# Designing a minibinder against a bacterial phosphohistidine phosphatase

The target is a bacterial phosphohistidine phosphatase, an enzyme that removes phosphate from histidine side chains. Its binding site combines a largely nonpolar surface, a lysine-bearing loop and a polar pocket lined with arginine and histidine.

Target sequence: MKKLFIVRHTTKQREVPNEYDYDTELTKEGIEKATQMAQKLALENHQIDLIVASPAVRTRHTAEIFAKELEYNKTIMLNEVLYMAFVNELIETITYTYDSVDSMLIVGHNPSLTALAVTLLGFKEKFEEGAIMQIDFNCDSWIDIDKNNAKLISYTIPK

Starting binder, 76 residues: PRNFHGTGAERKRDSLQLYNELRILDRAGQFDAEEKANFDEAKKLKPIMEASNDLSPEAREFLALVFRVAAHLESR

Predicted starting complex, target first:
């Protein structure tokens, strides 16, 4: 059994020129929402073995907030491929994760997170800012994940 | 990180790959009205863009529409 937690970063600053998008920060409201969502996840007592994030400022900050609230004391893995990733790049990142990791959390961006949820689950809802999706895979290795062993466990949106 | 200011060939390749990603969302009904309109226009341009060189007005407009849809999705 492998467990995947997918987090879309929370509210970012608006009206930032595209050439500065990588450095776009979370709003104050975004920071508060990420904290609330991370605290909600922490109450479920999951053991998160690995946190991976896009290195964009908004996704890295979201991941740092989750790491703090989950009492995750390891390095957050920043993977540049995740910034503006395509769905195949997300799947590749997940499948090449070491099998010593049983539960992983990924912080990323739309549209690729939505595309991933559609591909693995046929997900029909909007993947909201700050949402947390848990997918469990009925397999023993990350290399074997696919839509046939994926199960949606929960999808939680911020209030 | 990807940027859409590369060579004409790189931009054409990246825009086609992004289009295919967005097509997943289109089939899943994930677009709002503005995104759908922009994506449908990009769809009309795609065969013209593929038949033209990387600097054509059609290729530039296709890239702009595809990027606009993706950026709008990322902002909401």
């Amino acid at each position: 059994m492998k467990k995947l937690f997918i987090v879309r970063h929370t509210t970012k600053q608006r009206e930032v020129p595209n050439e500065y998008d990588y450095d776009t920060e979370l709003t104050k409201e975004g920071i508060e929402k990420a904290t609330q969502m991370a605290q909600k996840l922490a109450l479920e007592n999951h053991q998160i073995d690995l946190i991976v994030a896009s290195p964009a400022v908004r996704t890295r900050h979201t991941a740092e907030i989750f790491a703090k609230e989950l009492e995750y004391n390891k390095t957050i893995m920043l993977n540049e491929v995740l910034y503006m990733a395509f769905v195949n790049e997300l799947i590749e990142t997940i499948t090449y994760t070491y099998d010593s990791v049983d539960s992983m959390l990924i912080v990323g961006h739309n549209p690729s997170l939505t595309a991933l949820a559609v591909t693995l689950l046929g997900f029909k809802e909007k993947f909201e800012e700050g949402a947390i999706m848990q997918i469990d895979f009925n397999c023993d290795s990350w290399i074997d994940i696919d839509k046939n062993n994926a199960k949606l466990i929960s999808y939680t949106i911020p209030k | 990180p990807r940027n859409f200011h590369g060579t004409g060939a790189e931009r054409k390749r990246d825009s086609l790959q992004l289009y295919n990603e967005l097509r997943i969302l289109d089939r899943a009904g994930q677009f709002d009205a503005e995104e759908k309109a922009n994506f449908d226009e990009a769809k009309k341009l795609k065969p013209i863009m593929e038949a033209s060189n990387d600097l054509s007005p059609e290729a530039r407009e296709f890239l702009a529409l595809v990027f606009r849809v993706a950026a709008h999705l990322e902002s909401r």

All structures and binding outcomes here are computed, not measured. Each step makes one mutation in the current lead, the best design so far.

## Helix 1 and the nonpolar surface

Step 1 changes G to P at position 8, in binder helix 1, where glycine has no lasting contact with the target. The predicted consequence is strengthened binding, and this variant becomes the current lead. Proline also stays clear of the target, while binder R2 gains backbone hydrogen bonding and packing with target M84 and loses its salt bridge to E89. Proline may restrict the backbone and so reposition the binder's N-terminal loop.

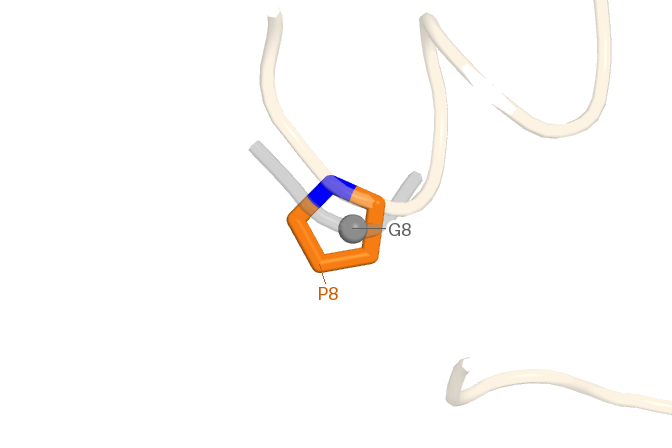
G to P at position 8, with no target residue near enough to draw; close-ups show old side chains in gray, new ones in orange and target residues in blue. Throughout, dashed lines are the polar contacts of just the one model drawn; the text follows the consensus of the predictions, so the two can differ.

Step 2 changes L to S at position 25, where helix 1 rests against target T114 and A115. The predicted effect on binding is strongly negative, so leucine stays. The variant cannot be placed reliably on the target. Small, polar serine probably leaves this surface poorly covered.

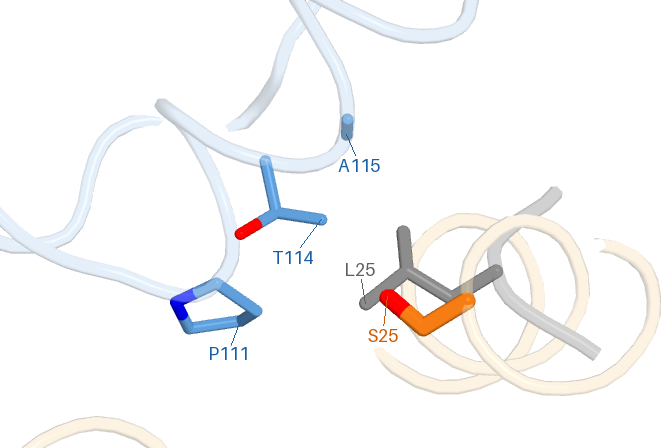
L to S at position 25, beside target P111, T114 and A115.

Step 3 revisits that contact with target T114 and A115, changing L to F at position 25. What this produces is much weaker predicted binding, again without a dependable pose, and it is dropped. Taken with serine, this suggests that the site needs the right size and shape as well as nonpolar character.

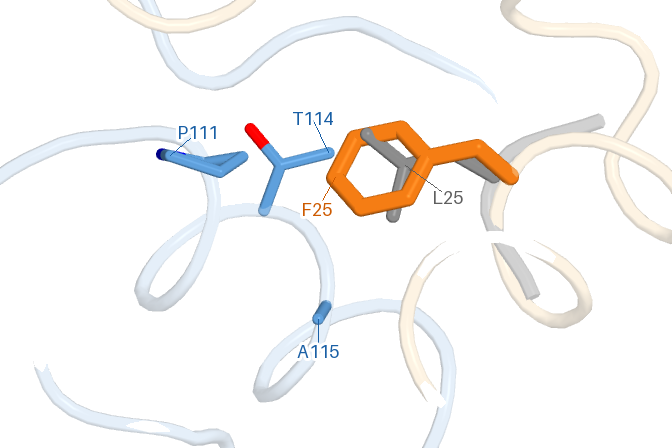
L to F at position 25, beside target P111, T114 and A115.

## The polar pocket and the lysine loop

Step 4 changes E to M at position 74, in helix 3. Glutamate forms a salt bridge with target R58 and hydrogen bonds with H9, H109 and the N110 backbone, while its own backbone bonds to R8. The computed consequence is weakened binding, so glutamate remains. Methionine lies against target Y83, M84 and H109, but that packing apparently cannot repay the lost polar contacts.

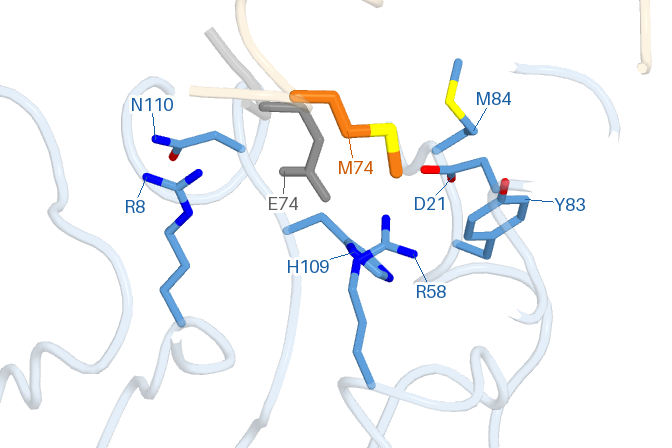
E to M at position 74, among target R8, R58, Y83, M84 and H109.

Step 5 changes Q to L at position 30, in the loop after helix 1. Glutamine touches target T114 and hydrogen bonds to the backbone from F123 to K126. The predicted effect on binding is strongly positive, and the mutation is carried forward. Leucine packs against target K124 and E125, binder I24 gains contact with target A115, and binder E35 forms a salt bridge with target K126. Even charged residues offer nonpolar carbon, and covering it may seat this region better than the hydrogen bonds do.

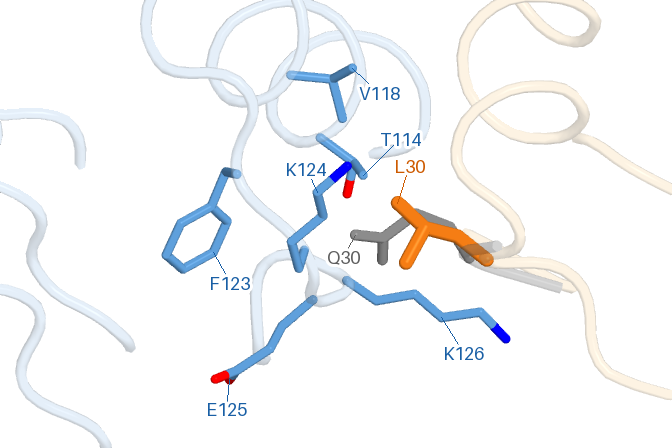
Q to L at position 30, with target T114, V118 and F123 through K126.

Step 6 changes F to D at position 31, a loop residue without persistent target contact. What this produces is far weaker modelled binding, and phenylalanine is kept. No trustworthy pose emerges, and direct contacts do not explain the loss. Phenylalanine may support the binder's own fold around L30.

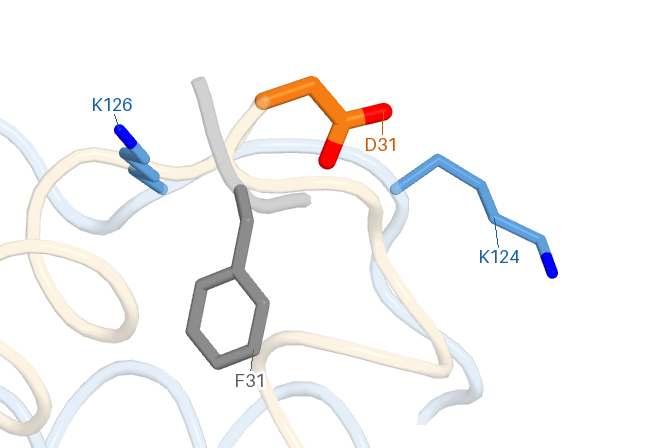
F to D at position 31, overlaid on the earlier design's pose near target K124 and K126.

## The surface around target V87

Step 7 changes E to T at position 21, in helix 1. Glutamate lies against target F86, V87, S112 and A115 and hydrogen bonds to the V87 and S112 backbones. The predicted consequence is strengthened binding, giving a new current lead. Threonine keeps the V87 bond and touches V87 and P111, while binder F4 and D14 reach target F86. It probably supplies the useful hydrogen bond without burying a charge.

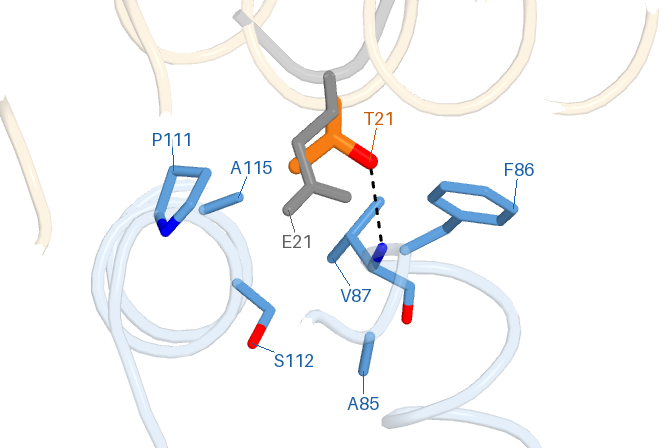
E to T at position 21, with target F86, V87, P111, S112 and A115.

Step 8 changes T to L at position 21, replacing that partner of target V87 and P111. The computed effect on binding is negative, so threonine stays. Leucine spreads across target F86, V87, P111, S112 and A115 but loses the hydrogen bond, and binder F4, D14 and L18 leave target F86. A compact polar group seems to suit this spot better than added bulk.

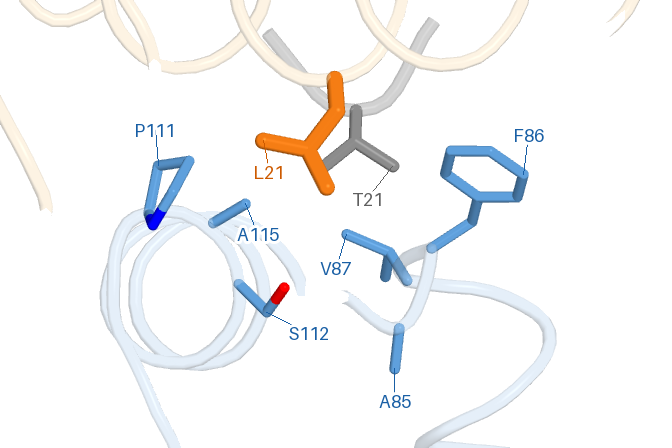
T to L at position 21, with target F86, V87, P111, S112 and A115.

## Charged contacts at the pocket and loop

Step 9 changes E to R at position 74. In the current lead, glutamate pairs with target R8 and R58 and bonds to H9, H109 and N110. What the reversal produces is essentially unaltered predicted binding, and it is not adopted. Arginine forms a salt bridge with target D21, which may offset both the lost contacts and its proximity to positive R58.

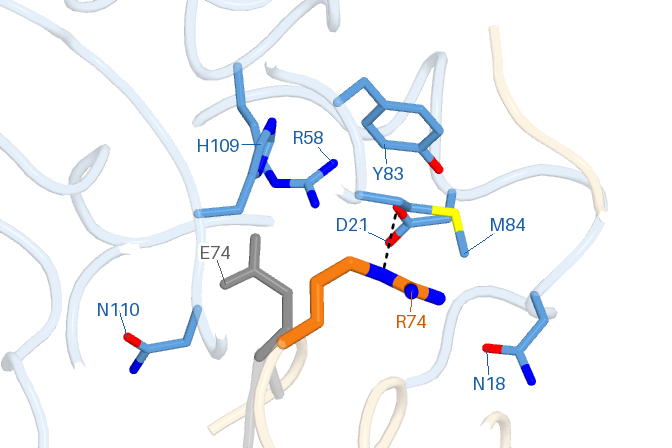
E to R at position 74, among target D21, R58, H109 and N110.

Step 10 changes E to R at position 35, the helix 2 partner of target K126. The predicted consequence is greatly weakened binding, so glutamate is retained. The variant has no reliable placement. A likely cause is that attraction to the lysine turns into repulsion.

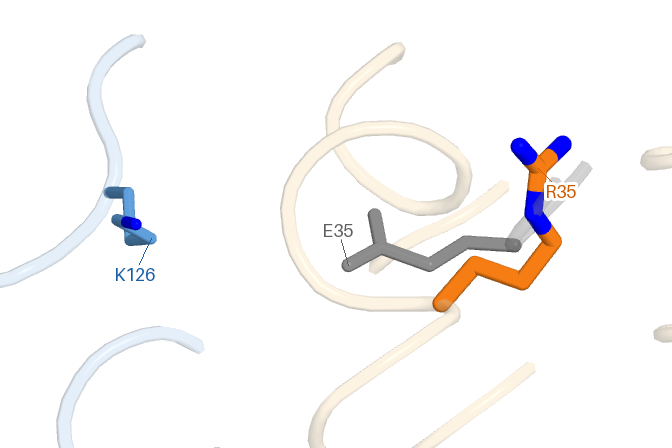
E to R at position 35, beside target K126.

Step 11 changes E to K at position 74, again replacing the partner of target R8, R58 and the pocket histidines. The modelled effect on binding is negative, and the current lead stands. Lysine keeps only the bond from its backbone to target R8. Unlike arginine, it does not pair with target D21, which may explain why two positive residues fare differently.

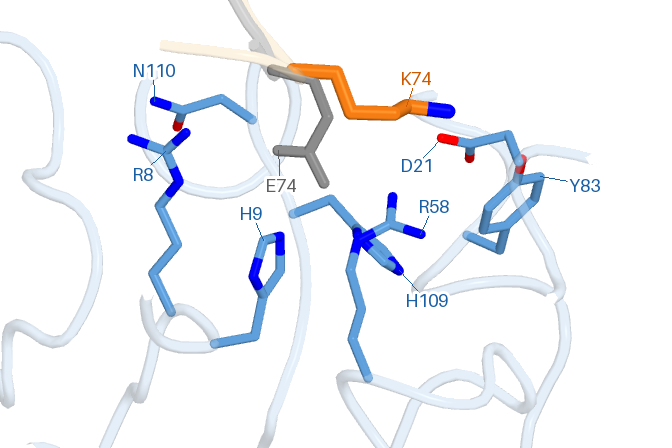
E to K at position 74, among target R8, H9, D21, R58 and H109.

## Along the binder's helices

Step 12 changes Q to M at position 17, where helix 1 meets target F86. What this produces is about the same predicted binding, so glutamine stays. Methionine touches the same ring, suggesting that packing here does not require an amide.

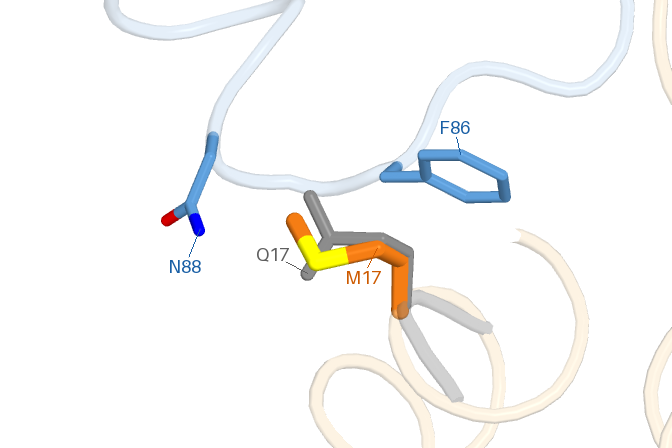
Q to M at position 17, near target F86 and N88.

Step 13 changes K to E at position 43, a helix 2 residue with no regular target partner. The computed consequence is preserved binding, and the current lead is unchanged. Glutamate finds no partner either, so charge here probably matters little to the interface.

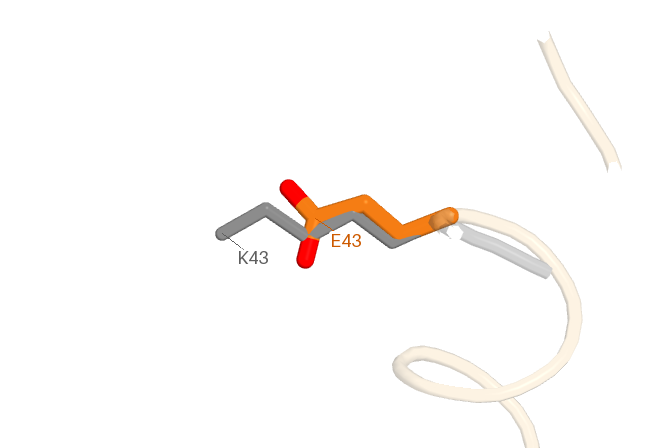
K to E at position 43, with no target residue near enough to draw.

Step 14 changes E to N at position 74, removing the charge that pairs with target R8 and R58. The predicted effect on binding is roughly neutral, and glutamate remains. Asparagine hydrogen bonds to target D21 and R58 and touches M84. Across the variants here, making polar side-chain contacts appears to matter more than carrying a particular charge.

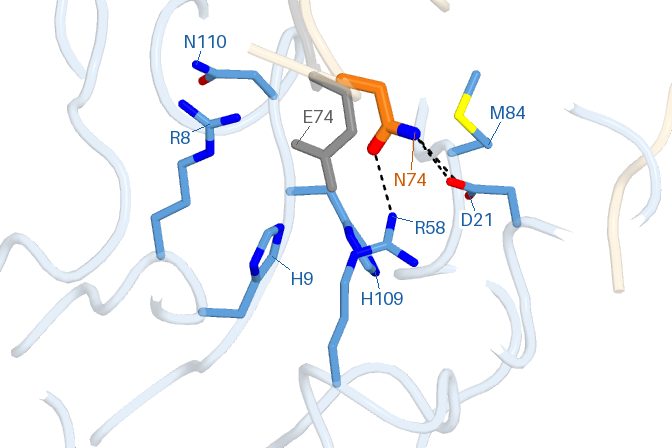
E to N at position 74, among target R8, D21, R58, M84 and H109.

## The N-terminal loop and helix 1

Step 15 changes R to W at position 2. This loop arginine bonds to the target M84 backbone, rests on F86 and pairs with E89. What the mutation produces is little change in expected binding, and it is set aside. Tryptophan still touches target F86 and bonds backbone to backbone with M84, so the salt bridge seems dispensable.

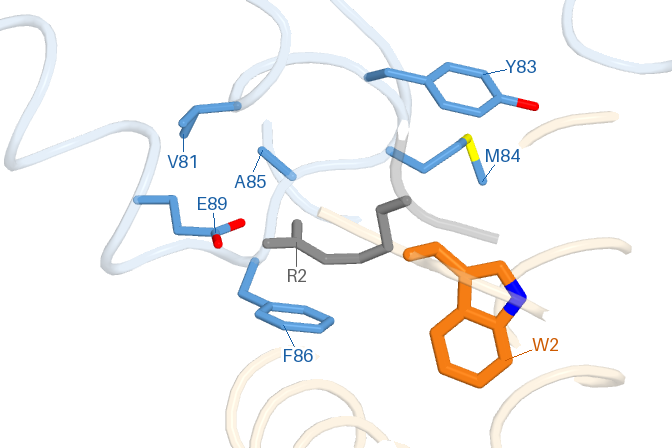
R to W at position 2, with target M84, F86 and E89.

Step 16 changes R to N at position 2, replacing the same contacts with target M84, F86 and E89. The predicted consequence is broadly preserved binding, and arginine stays. Asparagine only grazes target Y83. New hydrogen bonds from binder Q17 to target E89 and from binder T21 to the target A85 backbone may compensate.

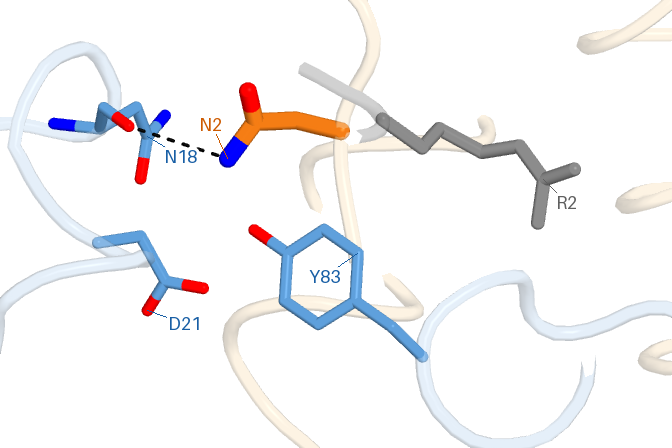
R to N at position 2, with the old binder overlaid on the new pose near target N18, D21 and Y83.

Step 17 changes R to K at position 23, a helix 1 residue without sustained target contact. The computed effect on binding is about neutral, and it is not carried forward. Lysine keeps the charge and likewise stays off the target, which probably explains the tolerance.

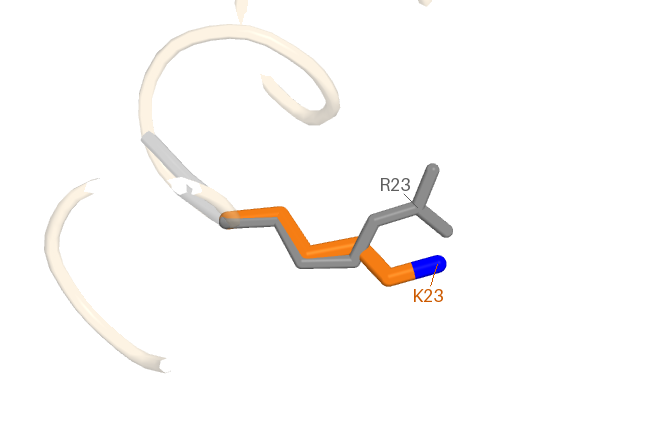
R to K at position 23, with no target residue near enough to draw.

## The whole interface

The best design combines G to P at position 8, E to T at position 21 and Q to L at position 30. Its interface is modelled with confidence, and its predicted binding is far better than that of the start.

Final sequence: PRNFHGTPAERKRDSLQLYNTLRILDRAGLFDAEEKANFDEAKKLKPIMEASNDLSPEAREFLALVFRVAAHLESR

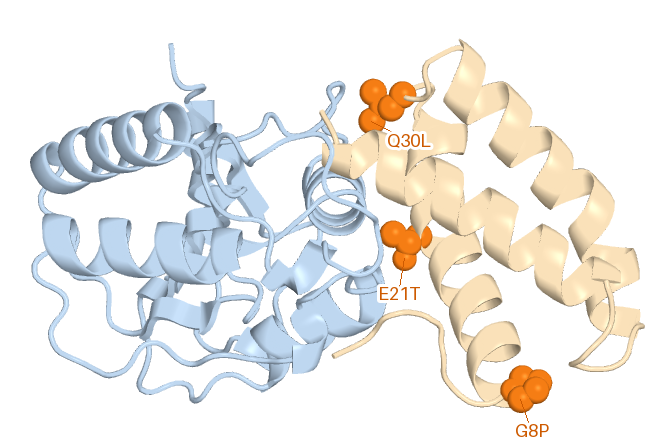
The final complex, with the target in pale blue, the binder in pale orange and side chains that differ from the start as orange spheres.

On the nonpolar surface, the predictions favor leucine at binder position 25 against target T114 and A115, and a compact, uncharged hydrogen-bonding residue at 21 beside target V87. At the lysine loop, they favor leucine at binder position 30 and an acidic residue at 35 facing target K126. In the pocket, binder position 74 does best with a side chain that finds polar partners, as glutamate, arginine and asparagine do. Binder P8 and F31 seem to help indirectly, while positions 2, 17, 23 and 43 tolerate the substitutions tried.

The same predictions argue against serine or phenylalanine at binder position 25, aspartate at 31 and arginine at 35, and less strongly against leucine at 21 and methionine or lysine at 74.